Side-chain replacements in an antibody Fv against a receiver domain protein

The target is the cyclic-phosphate processing Receiver domain-containing protein.

Target sequence: MIMGYQLFLDDIRYPSKYYSTEMVLCRSYDEAVKYVEEHGIPEFISFDHDLGDTSDNEKTGYSFAKFLIDYMIDNGISTEFKYNIHSSNPVGADNIDSYLKAGFKYLRENM

Starting antibody Fv, with each chain numbered sequentially: VH: QVQLQESGPGLVKPSETLSLTCTVSGSLKNVARLHWVRQPPGKGLEGLGVIGLFGETYYNSALMSRVTISKDNSKSQVSLKMSSLTAADTAVYYCARQKSGNRIAVWGQGTTVTVSS VL: DIQMTQSPSSLSASLGDRVTISCSASQGISGDLNWYQQKPDGTVKLLIYYASRLQSGVPSRFSGSGSGTDYTLTISSLQPEDIATYYCQQSDNDVVTFGGGTKLEIK

Structure prediction before any mutation:
Amino acid sequence: MIMGYQLFLDDIRYPSKYYSTEMVLCRSYDEAVKYVEEHGIPEFISFDHDLGDTSDNEKTGYSFAKFLIDYMIDNGISTEFKYNIHSSNPVGADNIDSYLKAGFKYLRENM
Amino acid sequence: QVQLQESGPGLVKPSETLSLTCTVSGSLKNVARLHWVRQPPGKGLEGLGVIGLFGETYYNSALMSRVTISKDNSKSQVSLKMSSLTAADTAVYYCARQKSGNRIAVWGQGTTVTVSS
Amino acid sequence: DIQMTQSPSSLSASLGDRVTISCSASQGISGDLNWYQQKPDGTVKLLIYYASRLQSGVPSRFSGSGSGTDYTLTISSLQPEDIATYYCQQSDNDVVTFGGGTKLEIK
């Protein structure tokens, strides 16, 4: 049995604006982390960067991208997930994309 | 079970550079993030810095001019170098492995460094 | 920078007591708060991560709670092996910051 899901990370927007499929909506870094720890790596993720976190240790979509690669390393997961970045923050989007590409390359070469 | 072992000199002179090594059992390639933490006698724990999966480093801002962390995957080793030592750098030095969720789950036993003439 | 303040700095309690240790952040944090036990021999062990999640192998008498600026570690029934110093910790852009510690002694 294969069980998968698609995750949409955004503090304000809704997945129906971008996608016709049903998606799990996470409104924060914390929600997304908890969901992955309970349900595993989704088969698709759509990232925002700016999540409205006003704390001094601000958590962003980039923070979540780093968490996902760490989670895959820790759990021996080498199956890559597909993703899109729907953020209007170009620096944040580039950071997420570059990190995930580097993480996937690392997994292919070392796992 | 990943295990960590710190090694280096126990006694170092002021103004010199401290060099410590953390040896990781198994493969360092499976360790996403590794920290150096110290504890001066009778005081609390102080984070020095962290090295990530791709060799990226982040340092304690109070110490960043004096601290360098590097890793060698082929030797399964992470190194700490700290320049311009003073007596205030006398401490037990730990290496520690971070796991996902920002948890520092595996700690070395620590190595004592005394800075004294 | 965020300062982590632990209270009390030291605590003496009887076997079987419920013990509570507090950790306060100078500003709100995202729940990325961990608790560690340091035995008298210097050995450090993770107890609680993400404020309330119990690390594998840690006895169930340990629990954590809190959000925002205020966090608590609780030992429901104090045991002799719980003699240690306890530290809270948060991360700021991957560099860790620890509280000042709480030394726990058994009376």

Every structure and binding outcome described here comes from computation rather than experiment.

The first step puts asparagine in place of H:Arg97 and valine in place of L:Ile29 (H: and L: mark the binder's heavy and light chains, and target residues have no prefix). If these are introduced, binding is predicted to stay about the same. The salt bridge from H:Arg97 to Asp74 disappears, while the valine, like the isoleucine, only grazes Asn57. New light-chain hydrogen bonds to Asp53 and Asn57 may offset the loss. The starting design remains the reference, the best design so far, on which each step is built and judged.

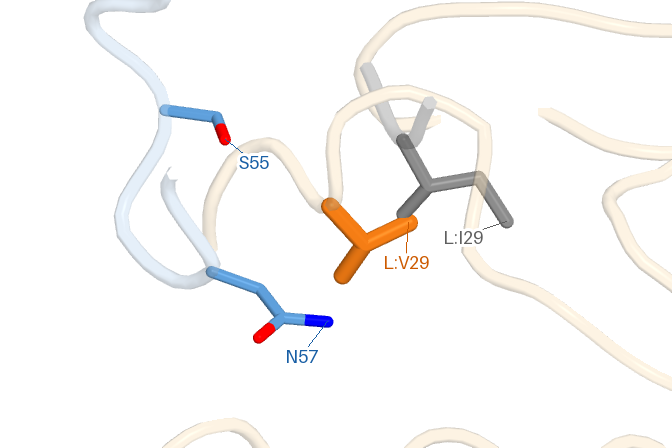
Valine in place of L:Ile29 near Ser55 and Asn57, with the old side chain gray, the new one orange and target residues blue. Here and below, any dashes link polar atoms that lie close in one sampled model; a bond that most other predictions lack is treated as absent in the text.

With tyrosine in place of H:Gly101 and lysine in place of L:Ser30, predicted binding weakens. The tyrosine rests against Val33 and Glu37, and the lysine forms a salt bridge with Asp53. However, H:Ser100 loses its packing against Phe67 and Asp70, and H:Arg33 its hydrogen bond to Tyr99. The larger side chains may gain their contacts by displacing others, and neither is kept.

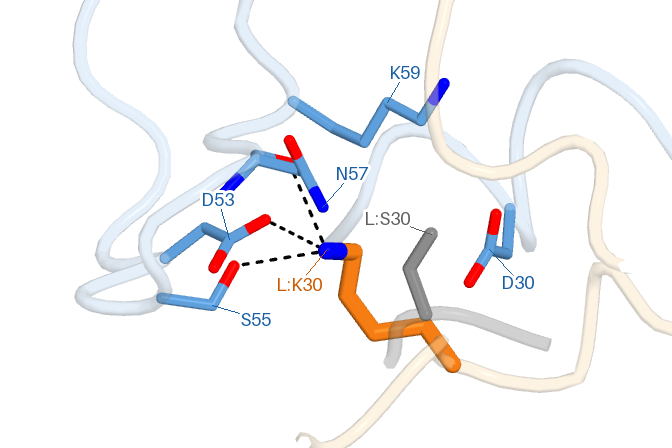
Lysine in place of L:Ser30, with Asp30, Asp53, Ser55, Asn57 and Lys59.

Incorporating valine in place of H:Leu53 and methionine in place of H:Glu56 is expected to leave affinity much as it is. The shorter valine holds Ile73 but no longer reaches Tyr106, and the methionine finds no lasting partner where glutamate brushed Tyr99. New contacts from H:Asn30 to Ile73 and Met111 may compensate. The reference is unchanged.

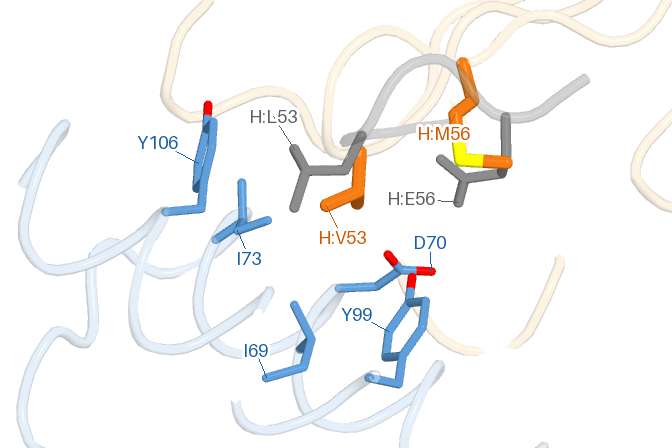
Valine in place of H:Leu53 and methionine in place of H:Glu56, with Ile73, Tyr99 and Tyr106.

If leucine is introduced in place of H:Gly101, binding is predicted to improve. Glycine, lacking a side chain, scarcely reaches Phe67, whereas leucine extends from the third heavy-chain loop to meet Tyr29, Val33 and Phe67. Covering this hydrophobic patch on the target's helices probably explains the gain, although the light chain also picks up hydrogen bonds to Asp53, Ser55 and Asn57. This design becomes the reference.

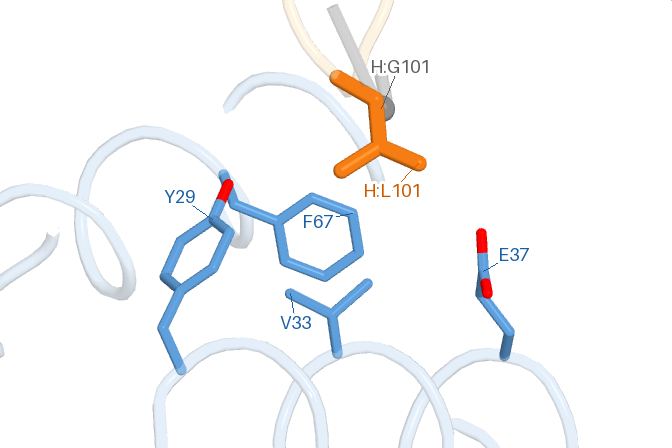
Leucine in place of H:Gly101, with Tyr29, Val33, Glu37 and Phe67.

With tyrosine in place of H:Phe54, predicted binding weakens sharply. The phenylalanine lies against Tyr99, Ala102, Gly103 and Tyr106, where small residues between two aromatic ones make room for a ring. An added hydroxyl may crowd this site or be buried without a partner, but the variant cannot be placed reliably on the target, so the cause is uncertain. Phenylalanine stays.

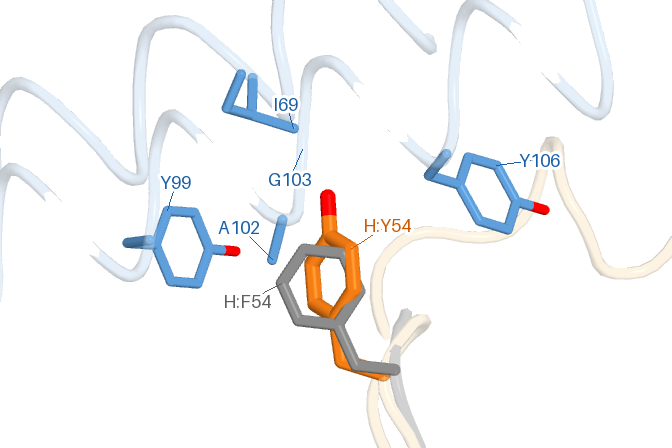
Tyrosine in place of H:Phe54, laid onto the reference pose beside Tyr99, Ala102, Gly103 and Tyr106.

Incorporating alanine in place of H:Ser100 and asparagine in place of L:Arg53 is expected to reduce affinity. Alanine preserves the packing against Phe67 and Asp70 and the backbone hydrogen bond to Asp74, but lacks the hydroxyl that also bonds to Asp74. The neutral asparagine gives up the salt bridge to Glu37. Either loss could matter, and the pair is dropped.

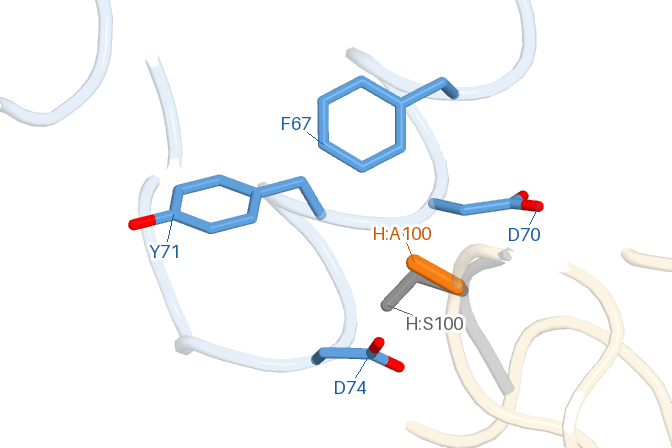
Alanine in place of H:Ser100, with Phe67, Asp70, Tyr71 and Asp74.

If threonine is introduced in place of L:Ile29, along with asparagine in place of L:Arg53, binding is predicted to weaken. Neither new residue holds a contact, so the isoleucine's packing against Asn57 and the arginine's bridge to Glu37 both go. H:Ser100 also loses its side-chain bond to Asp74. The repeated loss at Glu37 suggests that this charge pair matters, without isolating it. The reference stands.

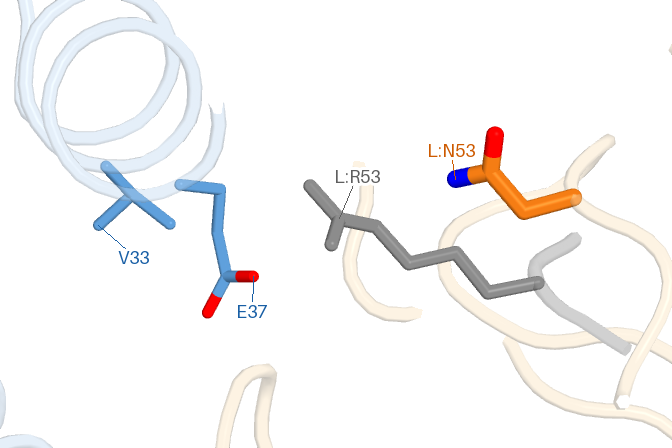
Asparagine in place of L:Arg53, with Val33 and Glu37.

With arginine in place of H:Lys29 and lysine in place of L:Arg53, predicted binding holds steady. H:Arg29 keeps the backbone hydrogen bond to Tyr106 and the packing against Asn110, to which it adds a hydrogen bond. L:Lys53 still pairs with Glu37, suggesting that either long, positive side chain serves there. Neither replacement is carried forward.

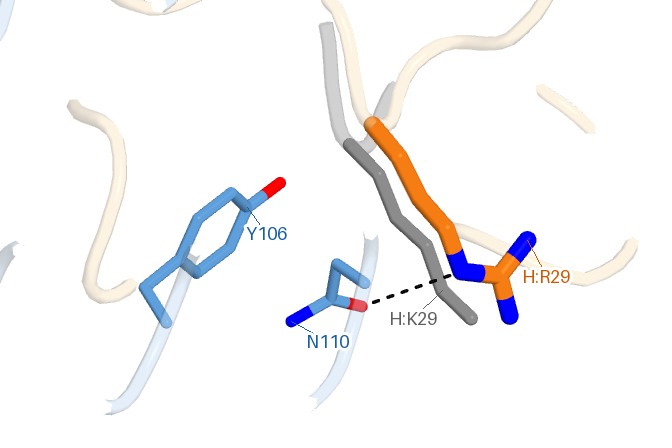
Arginine in place of H:Lys29, with Tyr106 and Asn110.

Incorporating glutamate in place of H:Ser100 and tyrosine in place of L:Arg53 is expected to reduce affinity greatly. No dependable arrangement of the complex emerges. Judging from the reference, glutamate would bring a negative charge close to Asp70 and Asp74, while tyrosine could not form the salt bridge to Glu37. Both are discarded.

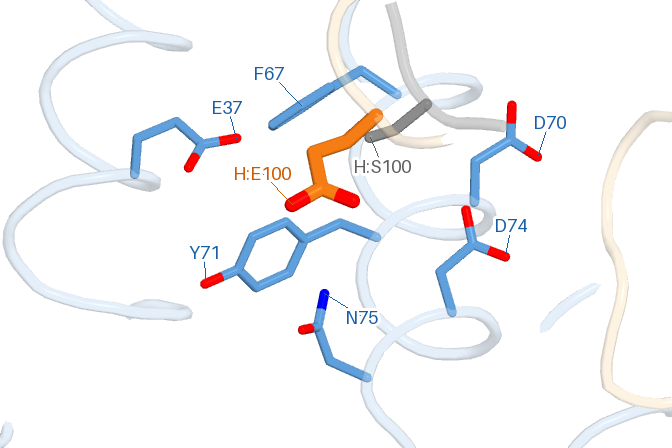
Glutamate in place of H:Ser100, with Glu37, Phe67, Asp70, Tyr71 and Asp74.

If tyrosine is introduced in place of L:Ser30, along with proline in place of L:Arg53, binding is predicted to weaken severely. In the reference, the serine hydrogen-bonds to Asp53, Ser55 and the backbone of Asn57. A ring may not fit there, and proline removes the charge facing Glu37 while possibly distorting its own loop. The variant's position is too uncertain to check either idea, and the reference is retained.

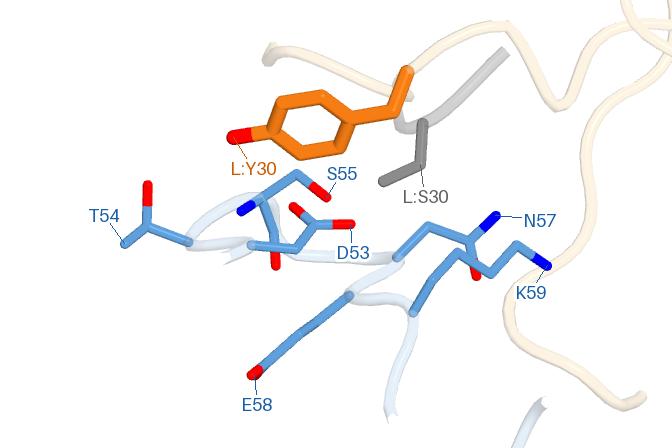
Tyrosine in place of L:Ser30, laid onto the reference pose beside Asp53, Ser55, Asn57 and Lys59.

With threonine in place of H:Arg33 and lysine in place of H:Ser100, predicted binding weakens. Threonine makes neither the arginine's salt bridge to Asp70 nor its hydrogen bond to Tyr99. Lysine gains a salt bridge to Glu37 and wider packing, but forfeits the serine's side-chain bond to Asp74. The gains apparently fall short of the losses, and the pair is set aside.

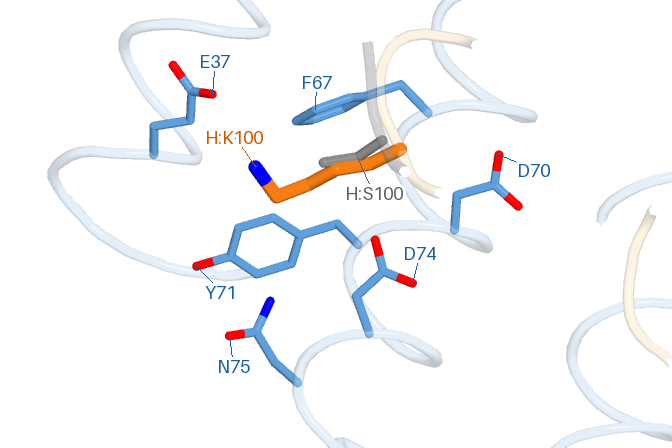
Lysine in place of H:Ser100, with Glu37, Phe67, Asp70, Tyr71 and Asp74.

Incorporating asparagine in place of H:Leu53 and aspartate in place of L:Gly28 is expected to reduce affinity markedly. The local contacts do not explain so large a fall: asparagine still meets Ile73 and Tyr106, and aspartate lies against Ser55. A polar amide may suit those hydrophobic neighbours poorly, and the acid may repel Asp56. Elsewhere, H:Lys99 and H:Ser100 lose contacts with Asp74. Neither replacement is kept.

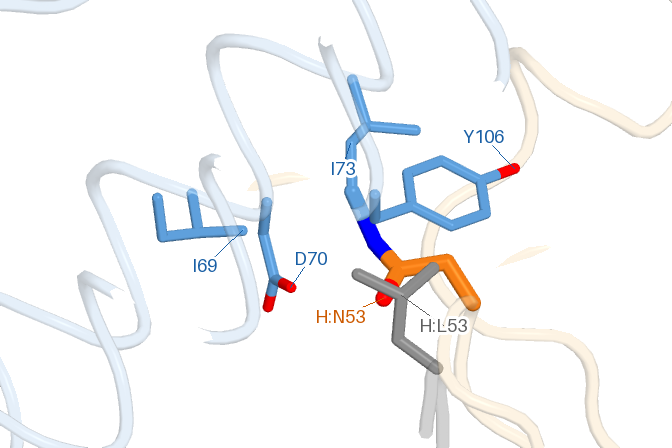
Asparagine in place of H:Leu53, with Ile69, Asp70, Ile73 and Tyr106.

If tryptophan is introduced in place of L:Ser30, binding is predicted to weaken. It spreads across Asp53, Ser55, Asn57, Glu58 and Lys59, but of the serine's hydrogen bonds keeps only that to Ser55. H:Leu101 also parts from Tyr29. Bulk here seems to disturb the wider fit even as it touches more of the target, and the reference stays.

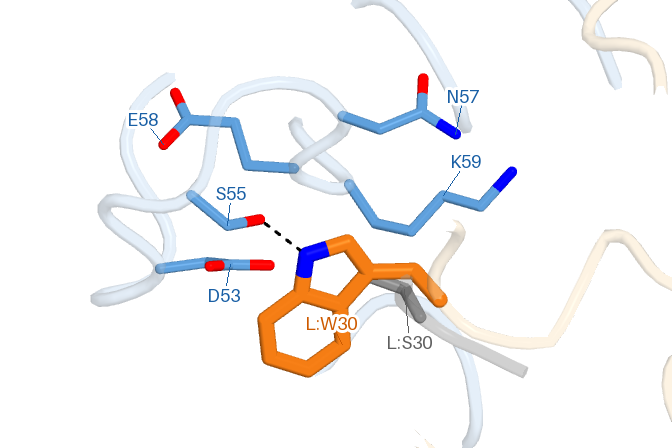
Tryptophan in place of L:Ser30, with Asp53, Ser55, Asn57, Glu58 and Lys59.

With leucine in place of L:Asp32, predicted binding weakens drastically. The aspartate forms a salt bridge with Lys59 and a hydrogen bond with Asn57. Leucine has a similar branched shape but can make neither, and the variant finds no convincing seat on the target. The acid therefore appears to be an anchor, and it is retained.

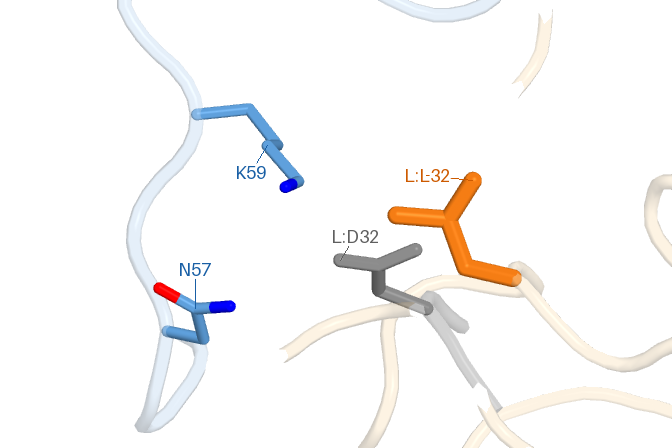
Leucine in place of L:Asp32, with Asn57 and Lys59.

Incorporating methionine in place of H:Lys99 and alanine in place of L:Ser30 is expected to boost affinity. Methionine lies against Asp74 as lysine did, and alanine keeps the contact with Lys59 while shedding the serine's hydrogen bonds. The contacts do not account for the gain. Possibly the old polar groups cost more to strip of water than they returned. Both replacements enter the reference, their separate contributions unknown.

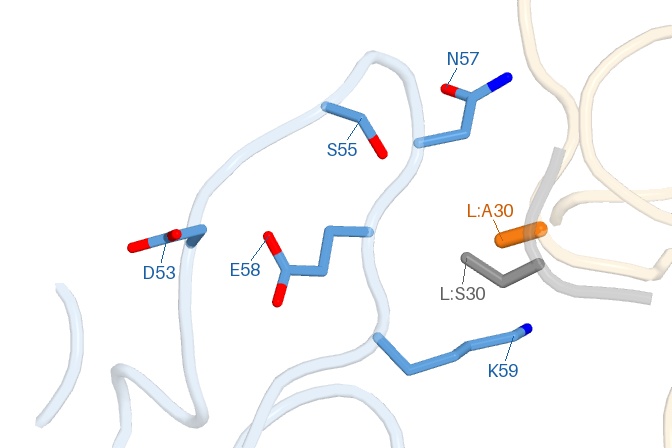
Alanine in place of L:Ser30, with Asp53, Ser55, Asn57, Glu58 and Lys59.

If glycine is introduced in place of H:Leu101, along with glutamate in place of L:Arg53, binding is predicted to weaken greatly. Glycine gives up the packing against Tyr29, Val33 and Phe67. Glutamate only skims Lys34 and puts a like charge where Glu37 had an opposite one. Both changes plausibly hurt, given the earlier steps, and neither is adopted.

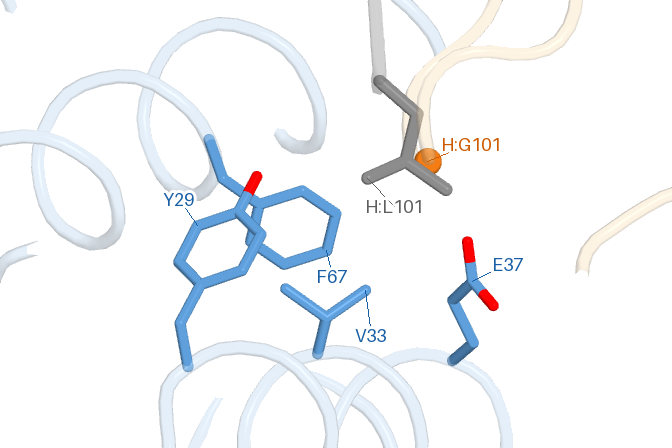
Glycine in place of H:Leu101, with Tyr29, Val33, Glu37 and Phe67.

With arginine in place of H:Asn30 and glycine in place of H:Asn102, predicted binding improves. Where H:Asn30 hardly reached the target, the longer arginine hydrogen-bonds to the backbone of Ile73 and rests against Met111. Glycine surrenders only a faint contact with Lys59 and may let its loop settle more easily, while L:Ala30 gains contact with Glu58. Either replacement could be responsible, and both join the reference.

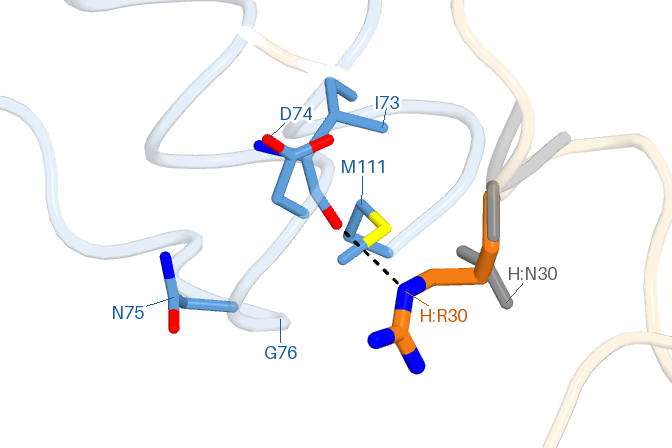
Arginine in place of H:Asn30, with Ile73, Asp74, Asn75, Gly76 and Met111.

Incorporating threonine in place of H:Ser100 and leucine in place of L:Ile29 is expected to reduce affinity. Threonine adds packing against Tyr71 but loses the side-chain hydrogen bond to Asp74, perhaps because its methyl group turns the hydroxyl away. Leucine loses a slight touch on Asn57. New contacts elsewhere, including a salt bridge from H:Arg97 to Asp74, apparently do not compensate, and the pair is dropped.

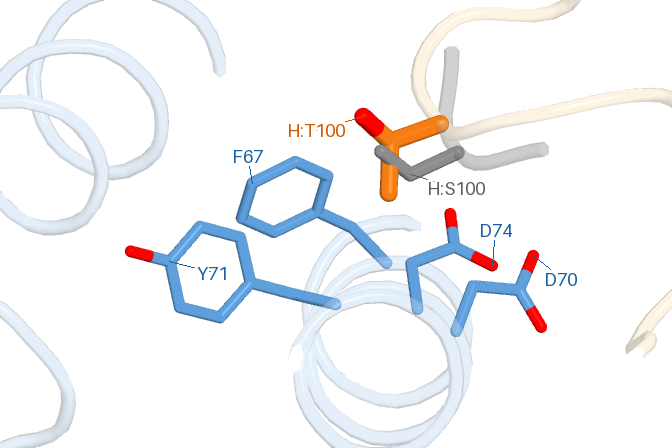
Threonine in place of H:Ser100, with Phe67, Asp70, Tyr71 and Asp74.

The best design overall is the last reference, which differs from the start by H:Arg30, H:Met99, H:Leu101, H:Gly102 and L:Ala30. It is predicted to bind far better than the starting Fv, and its interface is modelled with confidence.

Final sequence: VH: QVQLQESGPGLVKPSETLSLTCTVSGSLKRVARLHWVRQPPGKGLEGLGVIGLFGETYYNSALMSRVTISKDNSKSQVSLKMSSLTAADTAVYYCARQMSLGRIAVWGQGTTVTVSS VL: DIQMTQSPSSLSASLGDRVTISCSASQGIAGDLNWYQQKPDGTVKLLIYYASRLQSGVPSRFSGSGSGTDYTLTISSLQPEDIATYYCQQSDNDVVTFGGGTKLEIK

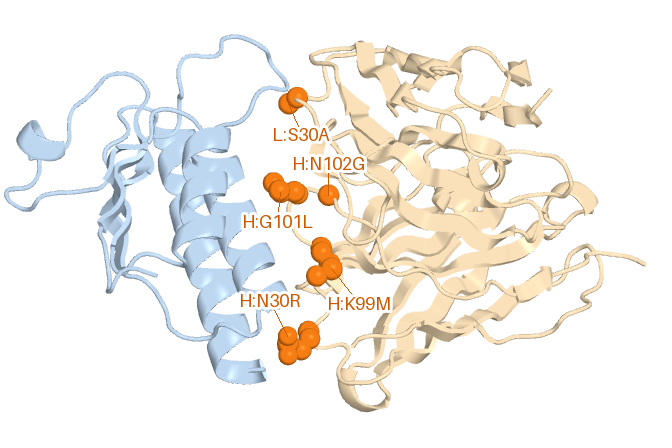
The whole final complex, with the target pale blue, the binder pale orange and side chains that differ from the start as orange spheres.

Against this target, the predictions favor hydrophobic heavy-chain residues on the helices: leucine at H:101 against Tyr29, Val33 and Phe67, phenylalanine at H:54 between Tyr99 and Tyr106, and an aliphatic residue at H:53 beside Ile73. They also favor a few well-matched polar groups: aspartate at L:32 for Lys59, arginine or lysine at L:53 for Glu37, and serine at H:100, whose backbone and hydroxyl both engage Asp74. Around these, they favor a small residue at L:30 and long basic residues at H:29 and H:30, reaching Asn110 and Met111. Single replacements support the choices at H:101, H:54 and L:32 and the limit on bulk at L:30. The other preferences, including methionine at H:99 and glycine at H:102, rest on paired changes.

The predictions disfavor a hydroxyl on the H:54 ring, large residues at L:30 and loss of the acid at L:32. Less certainly, they disfavor a polar residue at H:53, loss or reversal of the charge at L:53, and every substitute tried for H:Ser100. Added contacts appear to help most when the existing anchors stay in place.